# Mutating a helical minibinder against a Methylobacterium cupin

A proline, the second of a back-to-back pair, is the most distinctive residue of this site on a cupin from Methylobacterium. It ends a hydrophobic stretch of loop that leads into an alanine-rich helix, with acidic loops nearby. The binder is a 63-residue minibinder of three helices.

Target sequence: MIDTLIPEHHDLIDIMGPRISFATPVSAEEGYCVILSVVPAGAVIPVHSHPDRETLYVIDGRLEGLLGSTWQTFGPRSVIDVPGGVPHAFRNGSGQEVTALLVTTMRMGRFFKEIGRPAARSATLIPPGPDQIAALASAARRYGYHLGTDEDNAAVGIYLDV

Starting binder: SERDRELLAFAKEIAARAEGLNREQWRAFVAELRRIQREDVADDPEMQIVIQAIINIMSPFYQ

The predicted pose of the binder on its target:
């Protein structure tokens, strides 16, 4: 799936689970950013929020998405539209990769470049290293990226210590 | 900056301690991280964010 979505010559970035490539350039200008995204099997993106709207169009696979308090499963041709400031989470319990087109703000594109690391084209989940964790922690406040609490995640069935 | 280096060093130390833990060891480690967050760095929001990032981001890899 990654090989059919993301051309070989594109840089691939691991953003602590998902792997992405920028279909449109990331710059200092305001605007939107178009991203090719792959969510490996077993990936969990816990509850978080940010001011930047994000919209996913699912190309292949089935992704679980949480908007507010309700989990939904999104198959191919589904749209997941997350308004700015809305808490959300994603998980891929399907056993296969999910591919999606992500449209978000240029600012979120810059955020992903700051916290990301070069990725292999493998579907295998690779735990983040200390440098990535530090990059996220440093950048989160500057970009308005808010991590959900233990209570936030537990309320929607994401248990961070089990 | 100097503060960024301090946060990075803290994050590296904590994340390195998490490597190779099994699920039960991770659970115990998270309990300790939550205590540090609430008590030892209660007045340091940046350190609290580092701890929360470790918990949120690394936990799925121990499931």
């Amino acid at each position: 799936m990654i090989d059919t979505l993301i051309p070989e010559h594109h840089d691939l970035i691991d953003i602590m689970g998902p792997r992405i490539s920028f279909a449109t350039p990331v710059s200092a200008e305001e605007g939107y950013c178009v991203i090719l995204s792959v969510v490996p099997a077993g990936a969990v993106i816990p509850v978080h929020s940010h001011p930047d709207r994000e919209t996913l169009y699912v190309i292949d696979g089935r992704l679980e998405g949480l908007l507010g308090s309700t989990w939904q499963t999104f198959g191919p041709r589904s749209v997941i539209d997350v308004p700015g400031g809305v808490p959300h989470a994603f998980r891929n319990g399907s056993g296969q990769e999910v591919t999606a087109l992500l449209v978000t703000t240029m600012r979120m594109g810059r955020f992903f470049k700051e916290i990301g690391r070069p990725a292999a084209r493998s579907a295998t989940l690779i735990p983040p290293g200390p440098d990535q964790i530090a990059a996220l922690a440093s950048a989160a406040r500057r970009y308005g990226y808010h991590l959900g609490t233990d209570e936030d995640n537990a309320a929607v069935g994401i248990y961070l210590d089990v | 900056s100097e503060r960024d280096r301090e946060l990075l060093a803290f994050a590296k130390e904590i994340a390195a301690r998490a490597e190779g833990l099994n699920r039960e060891q991770w659970r115990a480690f998270v309990a300790e991280l939550r205590r540090i967050q609430r008590e030892d760095v209660a007045d340091d929001p940046e350190m609290q964010i580092v701890i929360q990032a470790i918990i949120n981001i690394m936990s799925p890899f121990y499931q």

All structures and binding outcomes here come from computation, and none is measured. Each design is built on the running best, initially the starting binder, and compared with it.

## Asn56→Gln, Phe61→Ile

Under Asn56→Gln and Phe61→Ile, the predicted affinity moves downward. In the starting binder's third helix, Asn56 hydrogen-bonds to the backbone of target Gly148, and Phe61 lies against the target's Leu125–Pro128 loop. The variant has no reliable pose, but isoleucine may cover that loop less well than a broad ring.

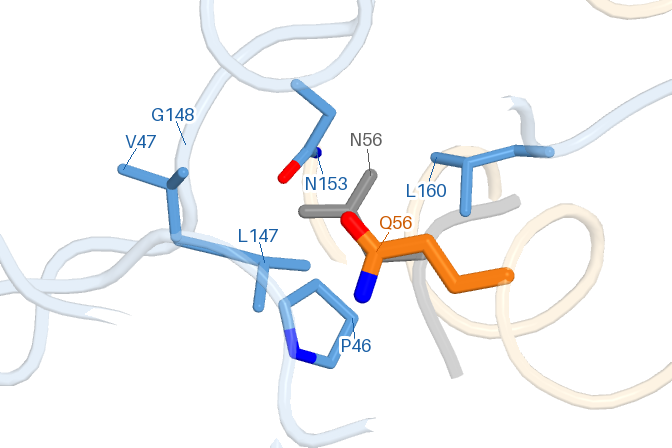
Asn56→Gln near target Leu147, Gly148 and Leu160, with the old side chain gray, the new one orange and target residues blue. These views use one predicted model apiece and draw its polar contacts as dashes; some don't hold up in repeat predictions, and the text doesn't count them.

## Arg23→Tyr, Arg34→Met, Ala53→Met, Ser59→Asp

This variant is thought to leave the binder far less able to bind the target. Binder Arg34 forms salt bridges with target Asp150 and Asp161, which methionine cannot replace. Arg23 and Ser59 give up side chains that hydrogen-bond to the target's C-terminal backbone, and Met53 adds bulk beside target Ile133. With no dependable pose, the cause stays open.

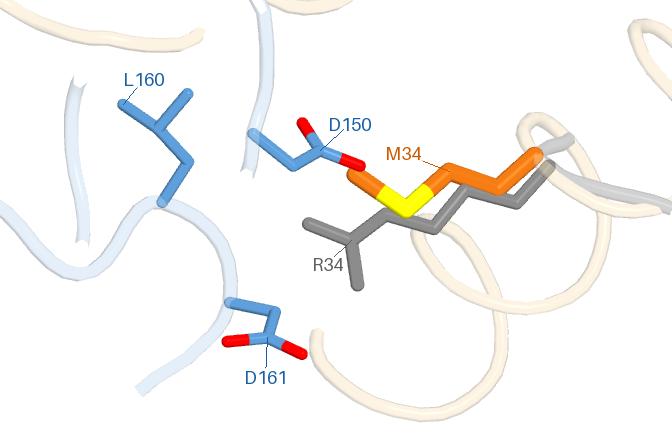
Arg34→Met, overlaid on the earlier pose, near target Asp150, Leu160 and Asp161.

## Arg23→Gln, Glu46→Tyr, Val50→Gln, Phe61→Leu

These mutations render the binder much less potent in the prediction. They remove binder Glu46's salt bridge to target Arg141, put a polar group where Val50 meets target Ala137, shorten the side chain reaching target Val162 and take away the Phe61 ring. Any could contribute, and the variant's placement is too uncertain to tell.

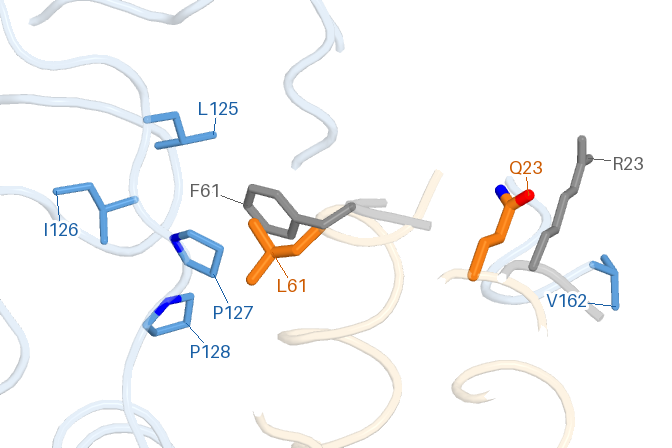
Phe61→Leu and Arg23→Gln with target Leu125 to Pro128 and Val162.

## Ala15→Gly, Ala16→Gly

At the end of the first helix, Ala15→Gly and Ala16→Gly leave predicted binding about as it is. Binder Ala15 rests on target Pro130, whereas Gly15 only grazes it, and position 16 is marginal either way. These methyl groups seem to add little. The starting binder stays the running best.

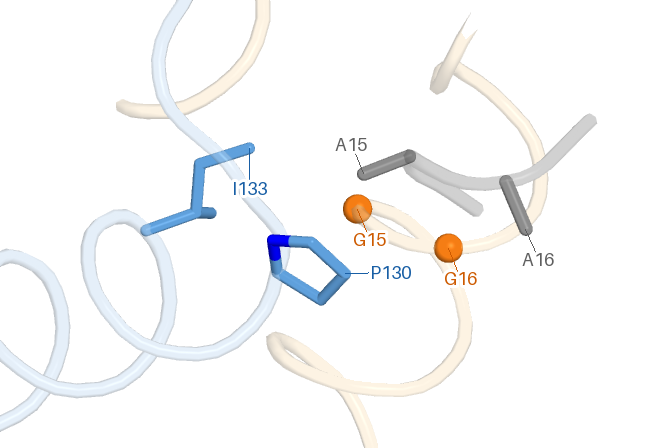
Ala15→Gly and Ala16→Gly beside target Pro130 and Ile133.

## Ile54→His, Ile55→Val

For the Ile54→His, Ile55→Val variant, the computed affinity declines sharply. The binder's two third-helix isoleucines pack against target Ile133 and Leu160, respectively. Histidine brings polarity to a hydrophobic contact and valine has less reach, both plausible costs, although no trustworthy pose confirms either.

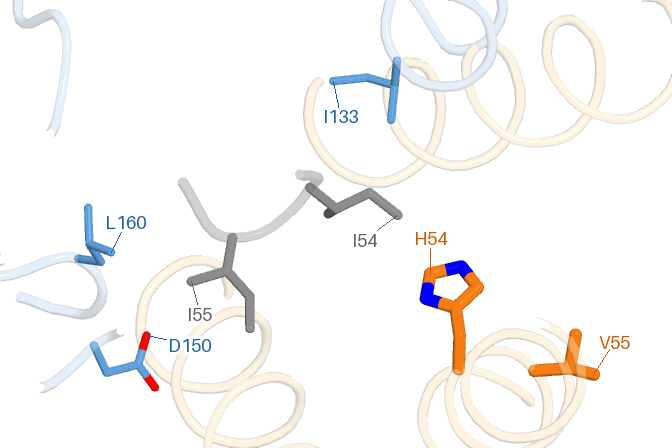
Ile55→Val and Ile54→His, overlaid on the earlier pose, with target Ile133, Asp150 and Leu160.

## Leu8→Tyr, Ala11→Gly, Pro45→Asp, Asn56→Asp

Under these four mutations, the modelled affinity moves downward. Binder Asp56 loses asparagine's hydrogen bond to the target's Gly148 backbone and sits near target Asp150. A carboxylate cannot donate that bond, and the like charges probably repel. Binder Tyr8 spreads from target Ala134 onto Ala135 and Ser138, Gly11 loosens from Ala134, and position 45 remains off the interface.

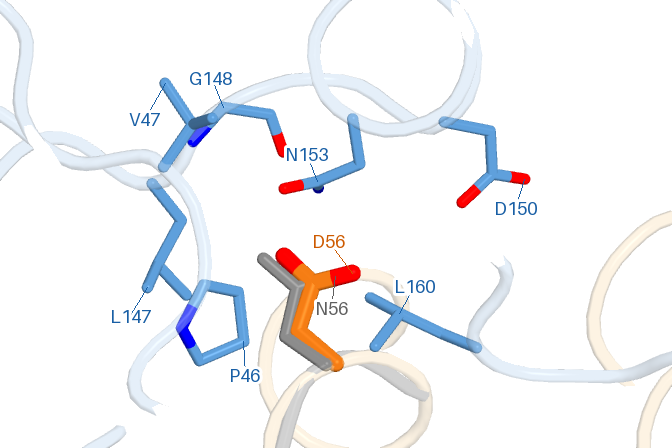
Asn56→Asp among target Pro46, Gly148, Asp150 and Leu160.

## Asp4→Phe, Ile49→Leu, Gln52→Arg, Asn56→Gln

This variant is thought to leave the binder better able to bind the target. Binder Arg52 replaces a hydrogen bond to target Asp150 with salt bridges to Asp150 and Glu151. The longer Gln56 keeps the Gly148 backbone bond and extends its packing from target Leu147 to Thr149 and Leu160. Binder Phe4 brushes the target helix, while Leu49 loses contact with Ala137.

Charge complementarity and added reach are likely benefits, though no mutation is isolated. All four carry forward in the new running best. Since Gln56 is accommodated here, Phe61→Ile becomes the likelier culprit in the first design.

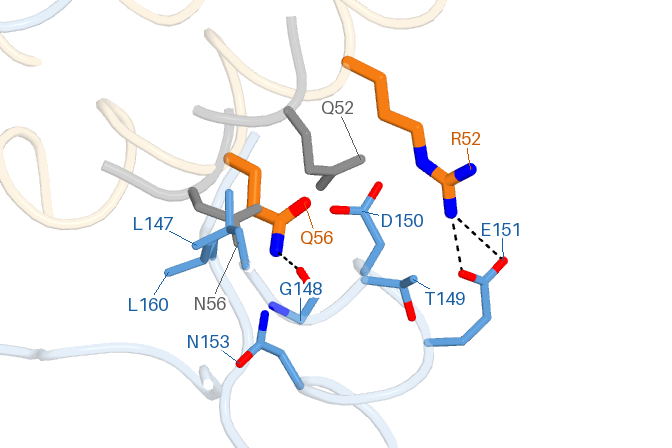
Asn56→Gln and Gln52→Arg with target Leu147 to Glu151 and Leu160.

## Leu8→Ser, Phe61→Tyr

Leu8→Ser with Phe61→Tyr renders the binder less potent, as modelled. Binder Ser8 trades packing on target Ala134 for a hydrogen bond to Asp131. Tyr61 holds target Leu125 to Pro127 but loses Met16, Gly17 and Pro128, suggesting that even an added hydroxyl disturbs the fit. The binder's Arg52 salt bridges also disappear.

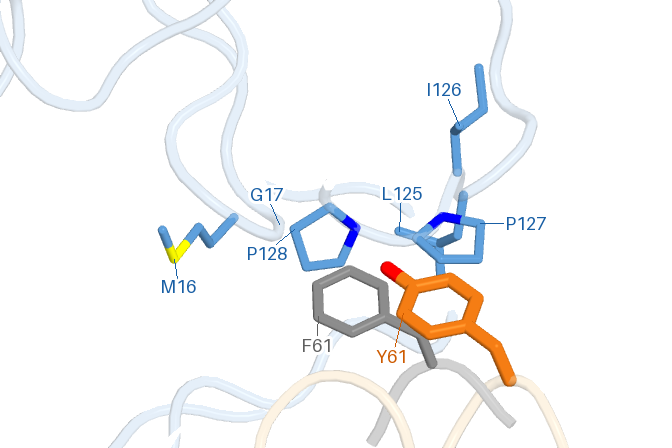
Phe61→Tyr against target Met16, Gly17 and Leu125 to Pro128.

## Phe4→Leu, Arg23→Glu

In the binder's first and second helices, Phe4→Leu and Arg23→Glu weaken predicted binding. Phe4 only skims target Ala137 and Ser138, Leu4 makes no lasting contact, and neither residue at 23 does, so local contacts explain little. Binder Arg52 again loses its salt bridges, and added negative charge may suit this acidic target surface poorly.

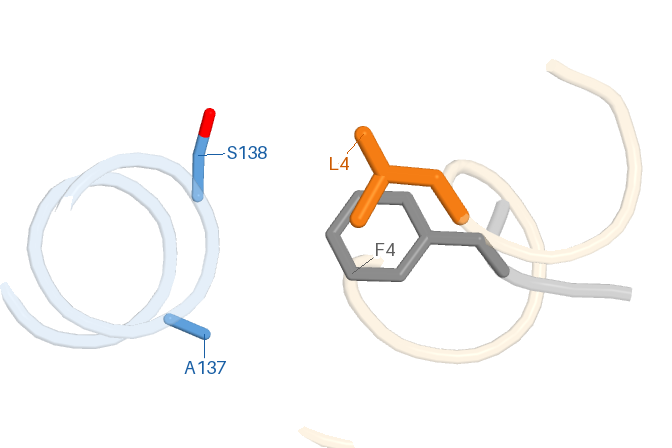
Phe4→Leu near target Ala137 and Ser138.

## Val30→Leu, Phe61→Glu

For the Val30→Leu, Phe61→Glu variant, the expected affinity declines steeply. Binder Val30 has no stable target contact in the running best, whereas Phe61 covers the target's proline-rich loop and Met16. A charge on that hydrophobic patch is the more obvious liability, though the complex cannot be modelled with confidence.

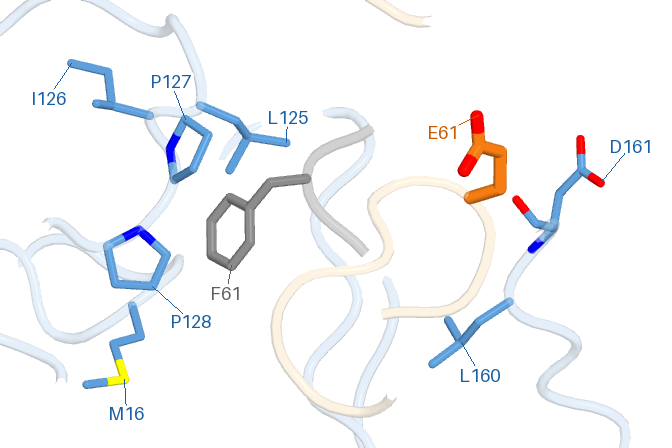
Phe61→Glu, overlaid on the earlier pose, with target Met16 and Leu125 to Pro128.

## Glu19→Phe, Arg34→Leu, Ile57→Met, Phe61→Arg

Under these mutations, the predicted affinity moves far downward. In the running best, binder Glu19 touches target Pro130, Ile57 touches target Leu147, and Arg34 has no steady partner. No reliable pose emerges, but Arg61 suggests that positive charge suits the hydrophobic loop no better than negative.

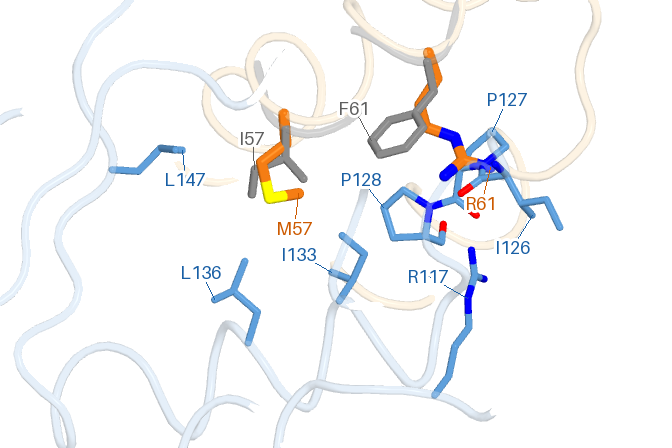
Phe61→Arg and Ile57→Met, overlaid on the earlier pose, with target Ile126 to Pro128, Leu136 and Leu147.

## Ile57→Tyr, Met58→Leu

The Ile57→Tyr, Met58→Leu variant is thought to leave the binder far better able to bind the target. Where binder Ile57 packs only against target Leu147, Tyr57 spans Met16, Pro46, Pro128 and Leu147. Binder Leu58 settles on target Pro127 and Pro128, which methionine scarcely reaches. Together they appear to fill the hydrophobic surface more completely.

The pose also shifts. Binder Phe4 and Leu7 come to rest on the target's alanine-rich helix, and Arg52 gives up its salt bridge to target Asp150. Both mutations carry forward in the new running best.

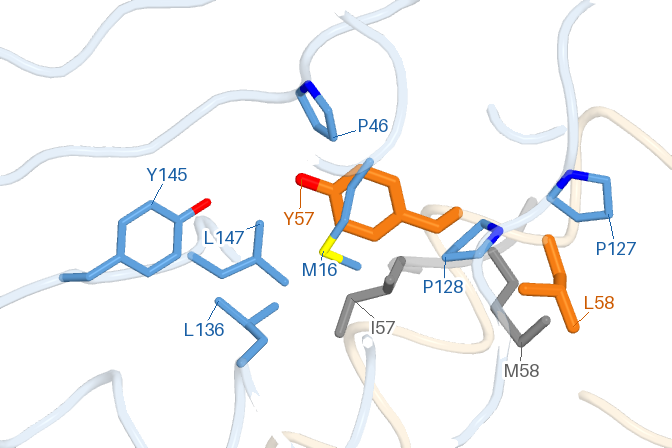
Ile57→Tyr and Met58→Leu with target Met16, Pro46, Pro127, Pro128 and Leu147.

## Arg23→Val, Leu58→Gly

Arg23→Val with Leu58→Gly is predicted to render the binder less potent. In the shifted pose, binder Arg23 forms a salt bridge with target Asp161, whereas Val23 merely grazes Val162. Gly58 leaves the target's proline pair altogether and may also loosen its own helix. Either loss could account for the result.

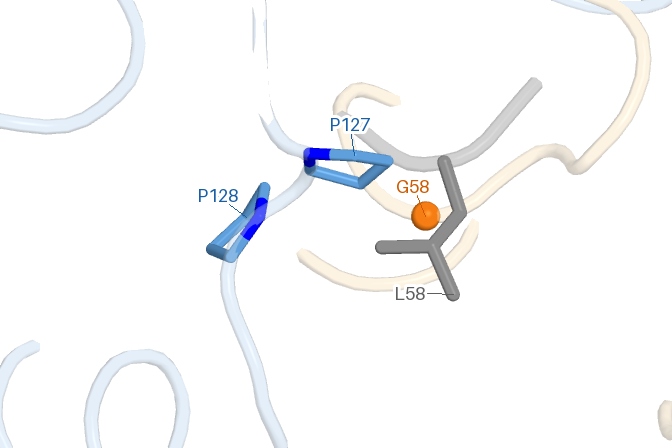
Leu58→Gly beside target Pro127 and Pro128.

## Ile55→Glu, Gln56→Gly

In the third helix, Ile55→Glu and Gln56→Gly greatly weaken computed binding. Binder Gln56 hydrogen-bonds to target Gly148, Asp150 and Asn153 and packs against Leu147 and Leu160, all beyond a glycine side chain. Glu55 puts an acid where isoleucine lightly contacts target Asp150. Repulsion and lost packing are both plausible, but there is no credible pose to inspect.

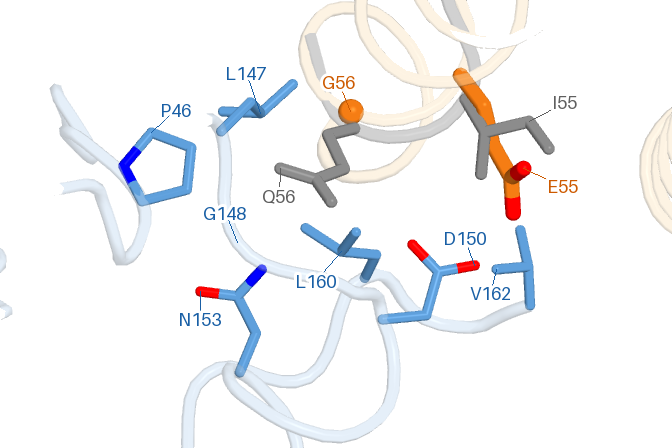
Gln56→Gly and Ile55→Glu, overlaid on the earlier pose, with target Leu147, Gly148, Asp150, Asn153 and Leu160.

## Phe4→Tyr, Gln56→Thr

For the Phe4→Tyr, Gln56→Thr variant, the predicted affinity holds roughly steady. Binder Tyr4 keeps the packing on target Ala134 and Ala135 and adds a hydrogen bond to the Asp131 backbone. Thr56 drops glutamine's hydrogen bonds and packs against target Pro46 instead. Either those bonds are dispensable or the changes offset each other. The running best stands.

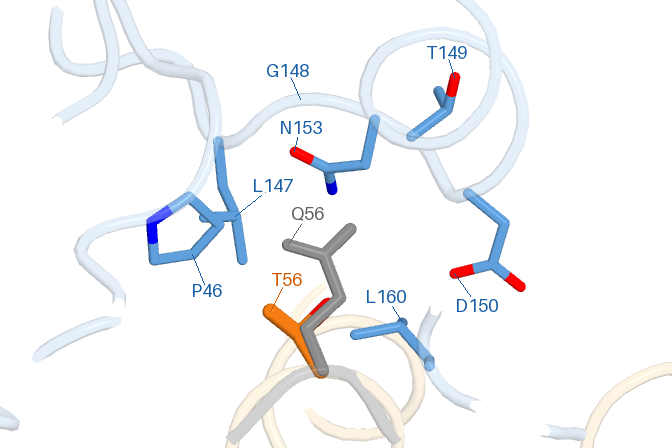
Gln56→Thr among target Pro46, Leu147, Gly148, Asp150 and Asn153.

## Leu8→Tyr, Ala11→Gln

Under Leu8→Tyr and Ala11→Gln, the modelled affinity hardly moves. Binder Gln11 adds hydrogen bonds to the target backbone at Gly129, Pro130, Ile133 and Ala134, while Tyr8 keeps target Pro130 and Asp131 but loses Ala134. The new bonds may only repay the cost of burying polar groups. Neither mutation is kept.

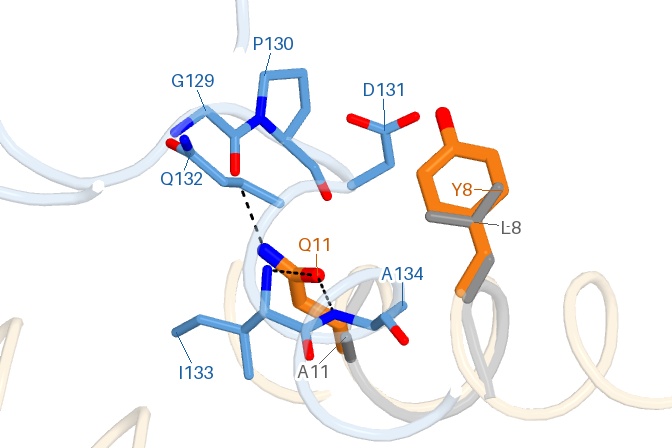
Ala11→Gln and Leu8→Tyr along target Gly129 to Ala134.

## Arg27→Glu, Glu46→Asp, Arg52→Gln, Leu58→Glu

This variant is thought to leave the binder much less able to bind the target. Binder Glu27 reverses a charge paired with target Asp161, and Glu58 puts a carboxylate in place of the leucine on the target's prolines. Gln52 shortens a side chain lying along target Leu147 and Thr149, while position 46 is peripheral. The charge changes look most suspect, but the pose is unresolved.

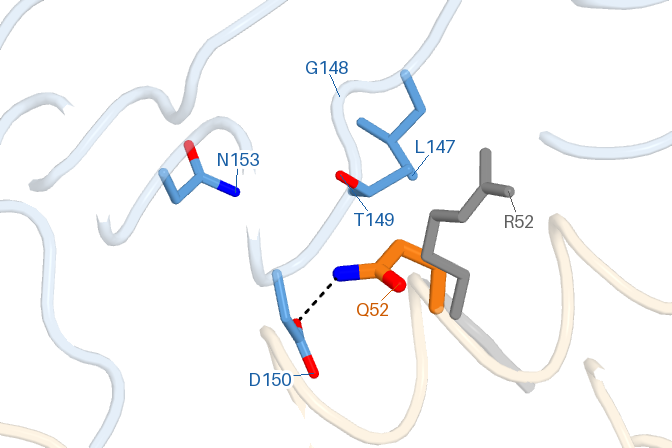
Arg52→Gln near target Leu147, Thr149 and Asp150.

## Leu8→Arg, Arg34→Lys

Leu8→Arg with Arg34→Lys renders the binder neither more nor less potent, as far as the prediction can tell. Binder Lys34 preserves the salt bridge to target Asp150, so either basic residue seems to serve. Arg8 retains only target Asp131, losing Pro130 and Ala134 at little apparent cost. The running best is unchanged.

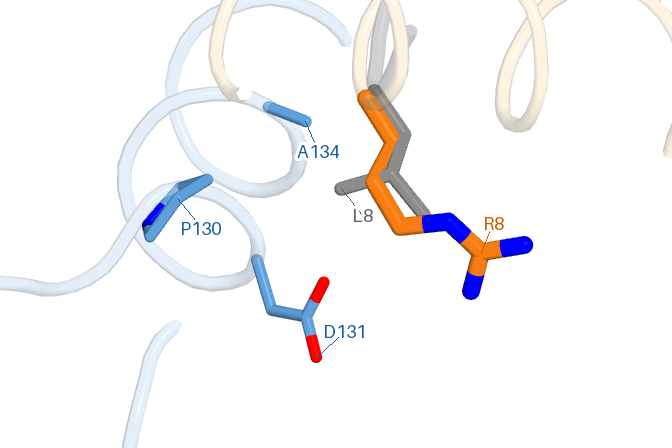
Leu8→Arg beside target Pro130, Asp131 and Ala134.

## The overall best design

The overall best carries Asp4→Phe, Ile49→Leu, Gln52→Arg, Asn56→Gln, Ile57→Tyr and Met58→Leu. It is predicted to bind far better than the starting binder, with a confidently modelled interface.

Final binder: SERFRELLAFAKEIAARAEGLNREQWRAFVAELRRIQREDVADDPEMQLVIRAIIQYLSPFYQ

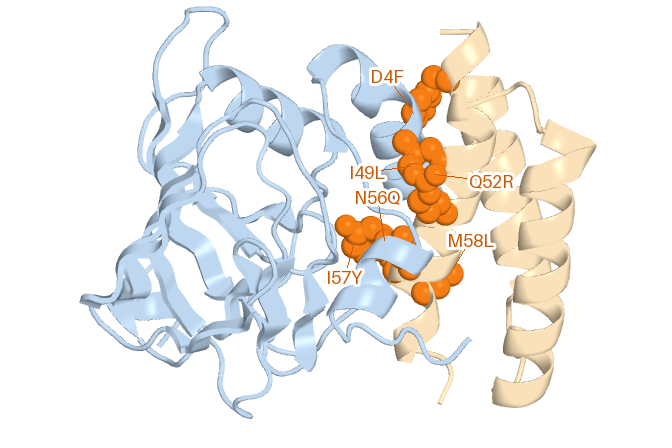
The whole final complex, with the target pale blue, the binder pale orange and side chains that differ from the start as orange spheres.

## What this target wants from a binder

Every design changes several residues, so these preferences are inferences. Above all, the predictions favor large hydrophobic side chains on the binder's third helix: tyrosine at 57 between target Met16, Pro46, Pro128 and Leu147, leucine at 58 on the proline pair, and phenylalanine at 61 on the Leu125 loop. Every design replacing Phe61 fares worse. Binder Val50, Ala53 and Ile54 add nonpolar packing around target Ile133.

Beside this core, the predictions favor a neutral polar residue at binder position 56, glutamine or possibly threonine, and arginine at 52 along target Leu147 and Thr149. Basic residues at binder positions 23, 27 and 34 complement target Asp161 and Asp150. The first helix is more permissive, with an aromatic at 4 resting on target Ala134 and Ala135 and several side chains tolerated at 8 and 11.

The predictions disfavor charge on the hydrophobic patch, glycine at binder positions 56 or 58, and new acidic residues facing the target's aspartates. Extra hydrogen bonds at the edge bring no clear gain, and the largest predicted improvement comes with fuller packing around the target's proline pair.